User: How can an antibody grip a surface where helices mix hydrophobic side chains with positive charges, beside strands bearing negative ones? The target is a peroxiredoxin from Lactobacillales.

Target sequence: MKLVLGENGVELVHPAGNWHLKQTIGYSPVEALVASVAACSIYVYKNILENSGIAFELVDATVNYERDADKKAQPVSEITINFEMKVAAADQKKASRALRLIAPNCPVIQTLDASVVVEETVSFVD

Starting Fv: VH: QITLKESGPTLVKPTQTLTLTCTFSGFSLSERGVGVSWIRQPPGKALEWLALILSNDDVLNNPSLKSRLTVTKDTSKNQVVLTMTNMDPVDTATYYCARSDGDNRFDYWGQGTLVTVSS VL: DIQMTQSPSSLSTSVGDRVTITCRASQGTNNVLAWYQQKPGKAPKLLIYEVTKLQSGVASRFSGSGSGTDFTFTISSLQPEDVATYFCQQTSIDTSTFGQGTKLEIK

Computed backbone of the complex, before any changes:
């Protein structure tokens, strides 16, 4: 992977189009870290549900984060991910229980310092 | 220091209901991702997971025993209660309670209590 | 309903030897697997969790590996205090299942 400093900030070079790692024109480095946690969590959740025979549709996922204001660098301290899902009513309780298996199976979450809280939730829609 | 201790009757007659209490200290069921499990072990045999109660009040039961098991908690007393109906001599075992965390690993165990089911 | 089968059911070997115990799941798992040591008259002790992670305070001669349906527990150099029965445990969404155990003895 190659990164360059362009006219509008840092870019991650990609054949399909460079990623702008600057707020407003793209996502900041912190936001990219947070997005990578959410993306990994989506793939892991999909795999767990598929392996369990639960039919589902991911409508979207929303990720939010907090930074530790008490530290000079203000590192990410908490990441919350909500999955908006279509799942048959009979399977919804099992799909909710499966959330606790995401972190052990997500290499991105496992790379984070243990002090970083990652919380997953699911909302069901028709 | 985290400790757990099982208490209740050590002798039960067939068809009776067993009630066991797990009393613990050094952690709380108000902590996120924490739970308490019940596990049993017949003399000289393998461990069998019975049930889990989580801080969010979710209860998971061994599907082969689900109709016989009830698990409740009292967070203010640091207690979890297992109720198992219609006891049979095959249910003779040492019963453990254990702290569970997010992936249902059992990092702290009680000493266990032997429950004998005989007429 | 995942069944866990341990191999071997018993093992007798010498101090200093490498010990290998396996667990096989009847179907695919979510790679949430733990290993426990149990000495006679005692509660089980957690050694390994999440397949490969060493529990705090556990000696580094113990290790775990594997994925999917096949998991391995290893003692790199057997010590006299390692005489015990060893159990694996898998966790699924709704249940948790133990293997039947492997009794480890010293020749």
């Amino acid at each position: 992977m190659k990164l360059v400093l362009g006219e509008n900030g840092v870019e991650l070079v990609h054949p399909a189009g460079n990623w702008h790692l600057k707020q407003t024109i793209g996502y900041s480095p912190v936001e990219a870290l947070v997005a990578s946690v959410a993306a990994c969590s989506i793939y892991v959740y999909k795999n767990i549900l598929e392996n369990s025979g639960i039919a589902f549709e991911l409508v979207d996922a929303t990720v939010n984060y907090e930074r530790d204001a008490d530290k000079k660098a203000q590192p990410v301290s908490e990441i919350t991910i909500n999955f908006e899902m279509k799942v048959a009513a009979a399977d919804q309780k099992k799909a909710s229980r499966a959330l606790r298996l995401i972190a052990p199976n997500c290499p991105v979450i496992q790379t984070l310092d243990a002090s970083v809280v990652v919380e997953e939730t699911v909302s069901f829609v028709d | 220091q985290i400790t757990l201790k099982e208490s209740g009757p050590t002798l039960v007659k067939p068809t009776q209901t067993l009630t066991l209490t797990c009393t613990f200290s050094g952690f709380s069921l108000s902590e996120r991702g924490v739970g308490v499990s019940w596990i049993r072990q017949p003399p000289g045999k393998a461990l069998e997971w019975l049930a889990l109660i989580l801080s969010n009040d979710d209860v998971l039961n061994n599907p082969s025993l689900k109709s016989r098991l009830t698990v409740t908690k009292d967070t203010s007393k640091n207690q979890v209660v297992l109720t198992m109906t219609n006891m049979d001599p095959v249910d003779t075992a040492t019963y453990y309670c254990a702290r569970s965390d997010g992936d249902n690993r059992f990092d702290y165990w009680g000493q266990g209590t032997l429950v004998t089911v005989s007429s | 309903d995942i069944q866990m089968t341990q191999s071997p059911s018993s093992l007798s070997t010498s101090v200093g030897d490498r010990v290998t115990i396996t667990c096989r799941a009847s179907q695919g798992t979510n790679n949430v697997l733990a290993w426990y040591q149990q000495k006679p008259g005692k509660a089980p002790k957690l050694l390994i969790y999440e397949v490969t992670k060493l529990q705090s305070g556990v000696a580094s001669r113990f290790s775990g590996s594997g994925s999917g349906t096949d998991f391995t527990f290893t003692i790199s150099s057997l010590q006299p205090e390692d005489v015990a029965t060893y159990f694996c445990q898998q966790t699924s969404i709704d249940t948790s299942t133990f293997g039947q155990g492997t009794k480890l003895e010293i020749k």

Advisor: It has to cover nonpolar surface while giving nearby charges suitable partners. The structures here are modeled, so read every binding effect as a prediction, not a measurement. Numbering is sequential along each chain; binder residues carry VH or VL, and all others are the target's.

User: What happens with VH Asp58→Asn and VH Leu60→Glu?

Advisor: Predicted affinity is far lower. In the starting design, VH Asp58 forms a salt bridge with target Arg97, and VH Leu60 rests against that arginine. The mutant has no reliable pose, so disrupted charge pairing and packing are only inferred causes.

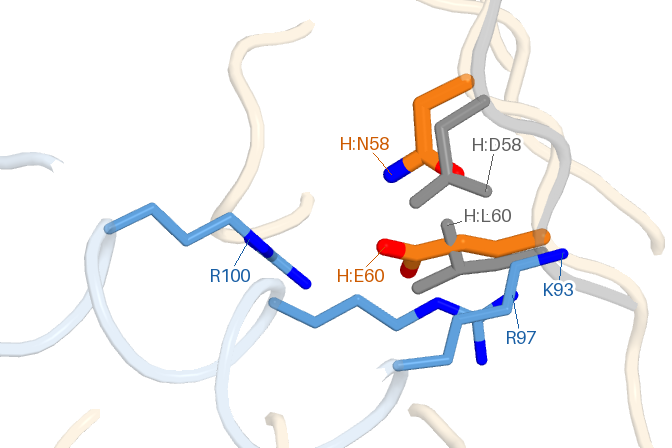
VH Asp58→Asn and Leu60→Glu, overlaid on the earlier pose near target Lys93, Arg97 and Arg100, with old side chains gray, new ones orange and target residues blue. Only one of the repeated predictions is pictured each time, with dashes for its possible hydrogen bonds; some don't hold up in repeat predictions, and the text doesn't count them.

User: And VH Arg32→Phe with VL Lys53→Gln and VL Ile93→Val?

Advisor: Again, predicted affinity is much lower. Originally, VH Arg32 pairs with target Glu119, VL Lys53 hydrogen-bonds to Gln110, and VL Ile93 nestles among Ile48, Lys94, Arg97, Ala98 and Leu101. This mutant cannot be placed confidently, and any of the swaps could be responsible.

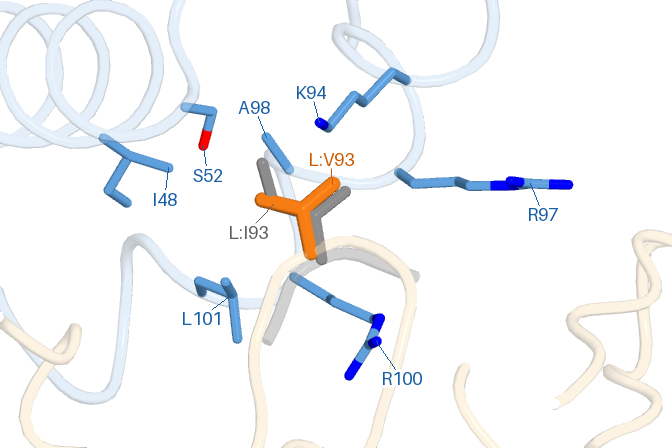
VL Ile93→Val among target Ile48, Lys94, Arg97, Ala98 and Leu101.

User: What about VL Thr29→Ser and VL Ser92→Gly?

Advisor: Predicted affinity is higher, making this the running best. Neither position changes its contacts: VL 29 has no lasting partner, and VL 92 grazes target Arg100 and Leu101. However, VL Asn30 trades packing against Leu101 for hydrogen bonds to Asn47 and Asn51, perhaps because the smaller residues let the loops resettle.

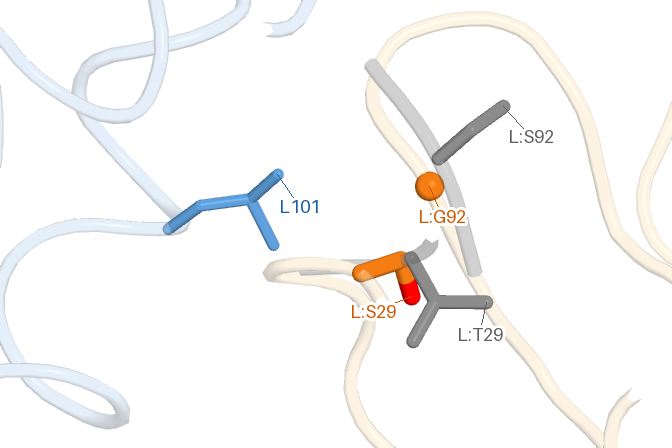
VL Ser92→Gly and Thr29→Ser with target Leu101.

User: VH Leu54→Ile, VH Asn104→Asp and VL Ile93→Thr?

Advisor: These give far lower predicted affinity and no trustworthy pose. Beforehand, VH Leu54 has no stable contact and VH Asn104 only brushes target Arg100. Putting a smaller, polar threonine at the well-packed VL 93 is a plausible cause, though it is not isolated.

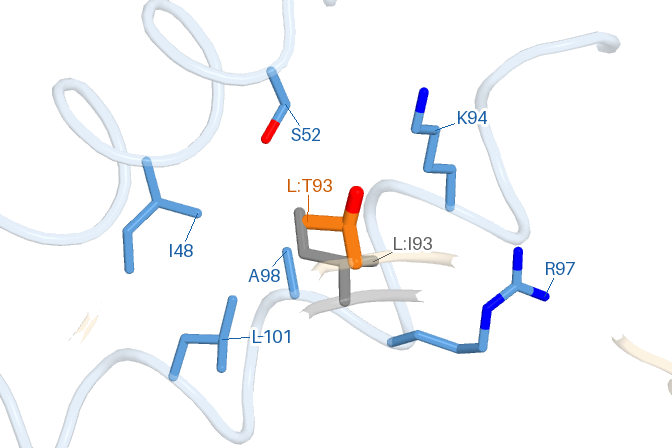
VL Ile93→Thr near target Ile48, Lys94, Arg97 and Ala98.

User: How do VH Asp107→Ala and VL Gly92→Ser fare?

Advisor: Predicted affinity is about the same, so neither is kept. VH 107 engages the target in neither form. The restored VL Ser92 makes a backbone hydrogen bond to Arg100, and VL Glu50 gains a bond to Gln110, without evident net benefit.

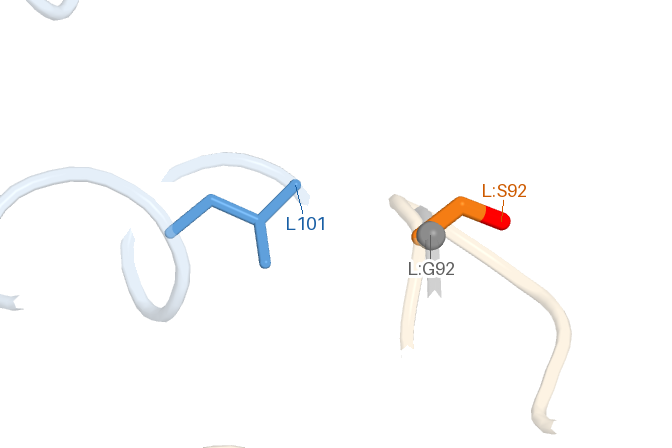
VL Gly92→Ser beside target Leu101.

User: What do VH Gly33→Lys and VH Asp103→Gly do?

Advisor: The mutant has higher predicted affinity and becomes the running best. Both positions previously lack steady contacts. Now VH Lys33, in CDR-H1, forms a salt bridge with target Glu120 and hydrogen-bonds to the Val118 backbone, while the backbone of VH Gly103, in CDR-H3, bonds to Arg100. VH Arg32 also reaches Glu78, and VH Asn104 bonds to the Arg100 backbone. Complementary charge and a more pliable loop may both contribute.

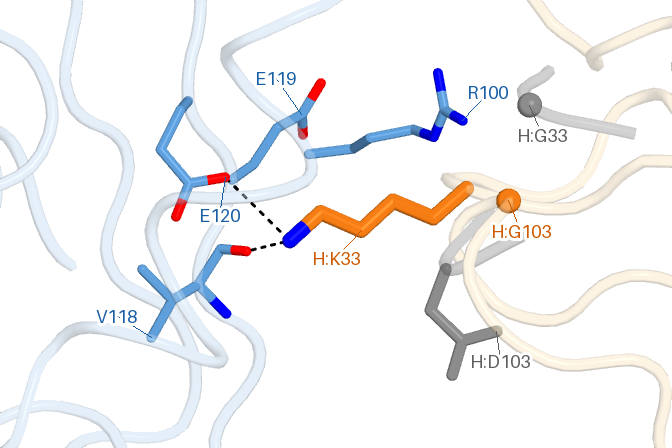
VH Gly33→Lys and Asp103→Gly with target Arg100, Val118, Glu119 and Glu120.

User: VH Leu60→Ile, VH Gly103→Asp and VL Gly92→Ser?

Advisor: Predicted affinity comes out lower. VH 60 still leans on target Arg97, but VH 103 and VL 92 lose the backbone hydrogen bonds both make to Arg100 in the running best. VH Asn104 loses its bond too, suggesting a poorer fit around that arginine.

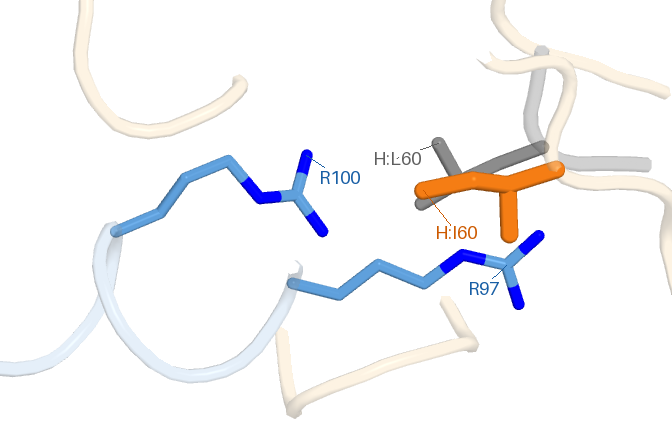
VH Leu60→Ile beside target Arg97 and Arg100.

User: What of VH Arg32→Lys, VL Glu50→Phe and VL Ile93→Asp?

Advisor: Together they leave predicted affinity far lower. VH Lys32 preserves the salt bridges, and VL Phe50 still meets target Pro104, adding Gln110. VL Asp93 hydrogen-bonds to Ser52 but gives up packing with Ile48, Arg97 and Ala98, while VL Lys53 loses its bond to Gln110. Burying a carboxylate where isoleucine fits is probably costly.

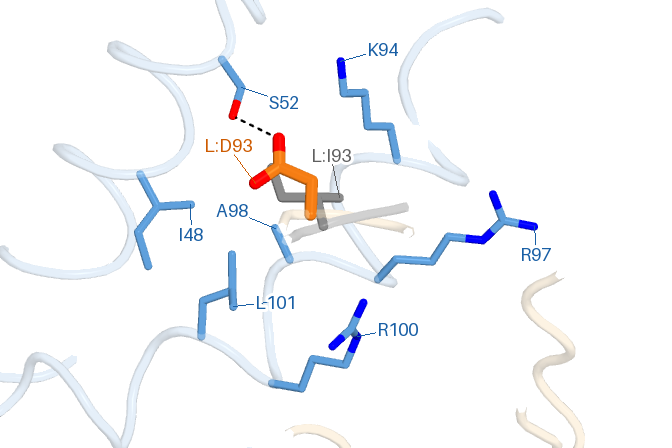
VL Ile93→Asp among target Ile48, Ser52, Lys94, Arg97 and Ala98.

User: And VL Gly92→Asp with VL Asp94→Gly?

Advisor: This pair has lower predicted affinity. VL 92 retains its backbone bond to target Arg100, but VL 94 surrenders its salt bridges with Lys94 and Arg97. Removing that partner for the helix's positive charges is the likelier explanation.

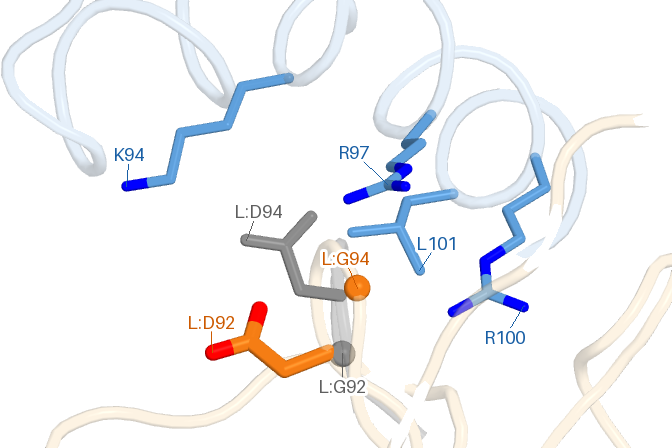
VL Asp94→Gly and Gly92→Asp near target Lys94, Arg97, Arg100 and Leu101.

User: VH Gly103→Glu and VL Val32→Ser?

Advisor: Predicted affinity is much lower. VH 103 lets go of target Arg100, and VL Ser32 merely skims Leu101 and Pro104, a nonpolar patch that valine covers. VL Asn31 gains contacts with Pro104 and Asn105 as VL Asn30 loses its Asn105 bond, but these gains apparently cannot compensate.

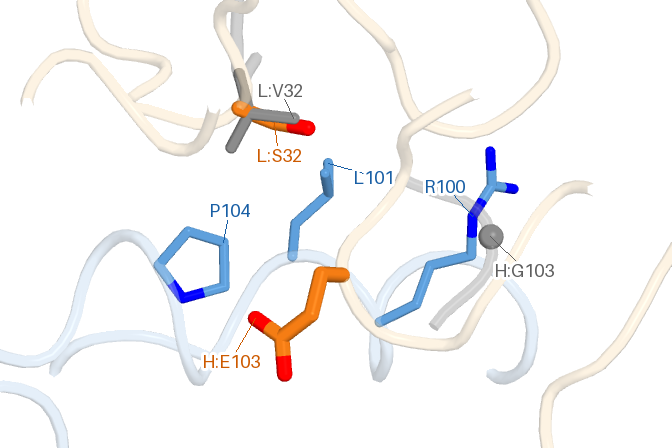
VL Val32→Ser and VH Gly103→Glu with target Arg100, Leu101 and Pro104.

User: How about VH Lys33→Asn and VL Asp94→Gln?

Advisor: Predicted affinity hardly moves, and the running best stands. VH Asn33 loses the links to target Val118 and Glu120. VL Gln94 replaces salt bridges with packing against Lys94 and Arg97 and a hydrogen bond to the latter. Neither charge seems indispensable, although the swaps could offset each other.

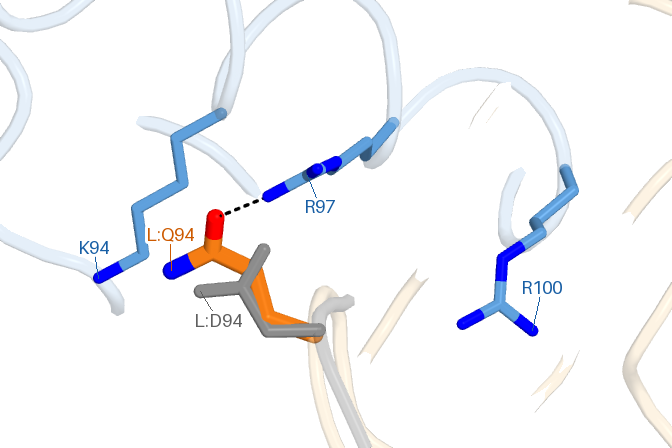
VL Asp94→Gln beside target Lys94, Arg97 and Arg100.

User: VH Asp58→Glu and VL Ile93→Asp?

Advisor: Predicted affinity is far lower, with no dependable pose. The longer VH Glu58 might disturb the salt bridge to target Arg97, but losing hydrophobic packing at VL 93 would fit every mutant that replaces this isoleucine.

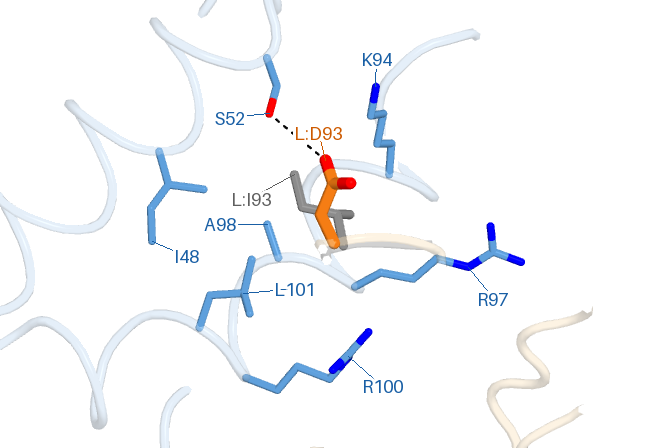
VL Ile93→Asp near target Ile48, Lys94, Arg97 and Ala98.

User: And VH Gly102→Trp with VL Thr95→Gln?

Advisor: Predicted affinity is essentially unchanged, so neither carries forward. Where glycine only grazes target Arg100, VH Trp102 lies against it and makes a backbone hydrogen bond. VH Gly103 loses its own, possibly an even trade. VL 95 remains without a steady partner.

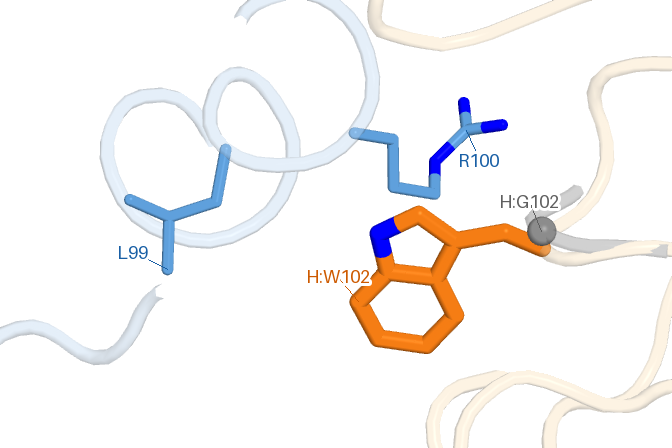
VH Gly102→Trp beside target Leu99 and Arg100.

User: What follows from VH Val36→Met, VL Asn30→Tyr and VL Leu33→Phe?

Advisor: Predicted affinity is higher, and all three join the running best. VL Tyr30 gives up hydrogen bonds to target Asn47 and Asn51 but extends its packing from Ile48 to Leu101 and Asn105. The ring plausibly covers this patch better. VH 36 and VL 33 have no steady contacts either way, yet could help indirectly.

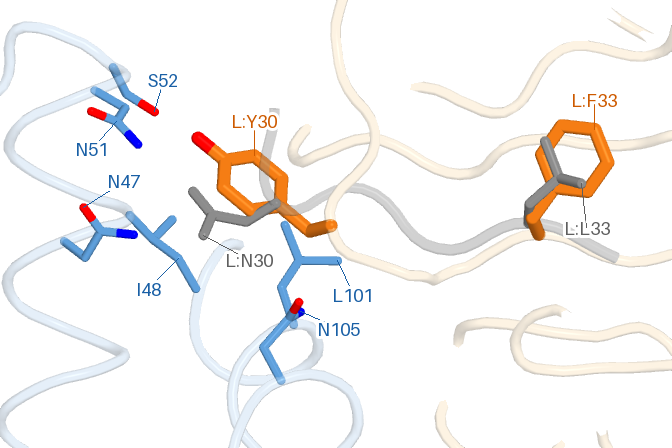
VL Asn30→Tyr and Leu33→Phe with target Asn47, Ile48, Asn51, Leu101 and Asn105.

User: VH Arg32→Tyr, VH Leu52→Tyr and VL Lys53→Gly?

Advisor: This mutant's predicted affinity is far lower. VH Tyr32 bonds to the target's Glu120 backbone but forfeits salt bridges with Glu78 and Glu119. VL Gly53 loses Gln110, and VH 52 still only brushes Arg100. The lost polar pairings probably matter.

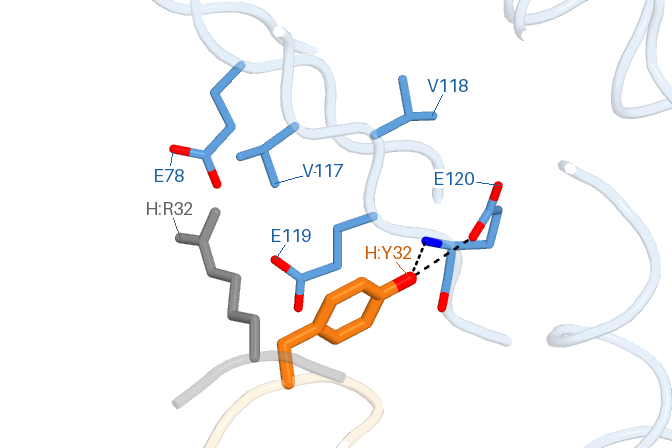
VH Arg32→Tyr near target Glu78, Glu119 and Glu120.

User: Which design is best overall?

Advisor: The one carrying VH Gly33→Lys, Val36→Met and Asp103→Gly with VL Thr29→Ser, Asn30→Tyr, Leu33→Phe and Ser92→Gly. Its predicted affinity is far higher than the start's.

Final Fv: VH: QITLKESGPTLVKPTQTLTLTCTFSGFSLSERKVGMSWIRQPPGKALEWLALILSNDDVLNNPSLKSRLTVTKDTSKNQVVLTMTNMDPVDTATYYCARSDGGNRFDYWGQGTLVTVSS VL: DIQMTQSPSSLSTSVGDRVTITCRASQGSYNVFAWYQQKPGKAPKLLIYEVTKLQSGVASRFSGSGSGTDFTFTISSLQPEDVATYFCQQTGIDTSTFGQGTKLEIK

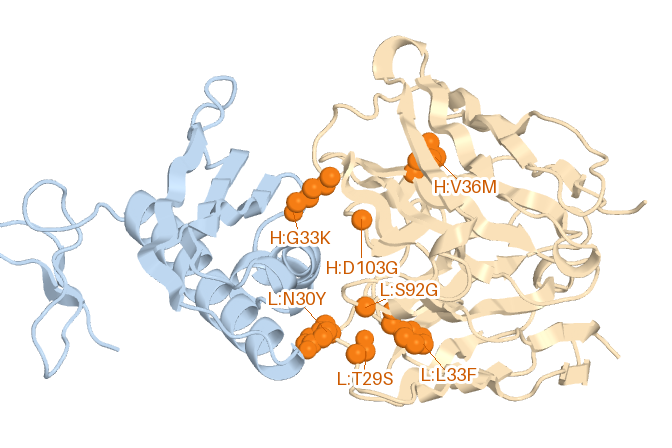
The final complex, with the target pale blue, the binder pale orange and side chains that differ from the start as orange spheres.

User: What does this target want from a binder?

Advisor: The predictions favor isoleucine at VL 93, valine at VL 32 and tyrosine at VL 30 against the helices, and a positive VH 32 facing Glu78 and Glu119. Around Arg97, they favor VH Asp58, a hydrophobic VH 60 and aspartate or glutamine at VL 94. Glycine at VH 103 appears to suit Arg100, and VL Lys53 supplies a bond to Gln110. Because the swaps come in groups, these preferences are inferences, as is what to avoid: smaller or polar residues at VL 93, acids at VH 103, and stripping away the side chains that pair with the target's charges.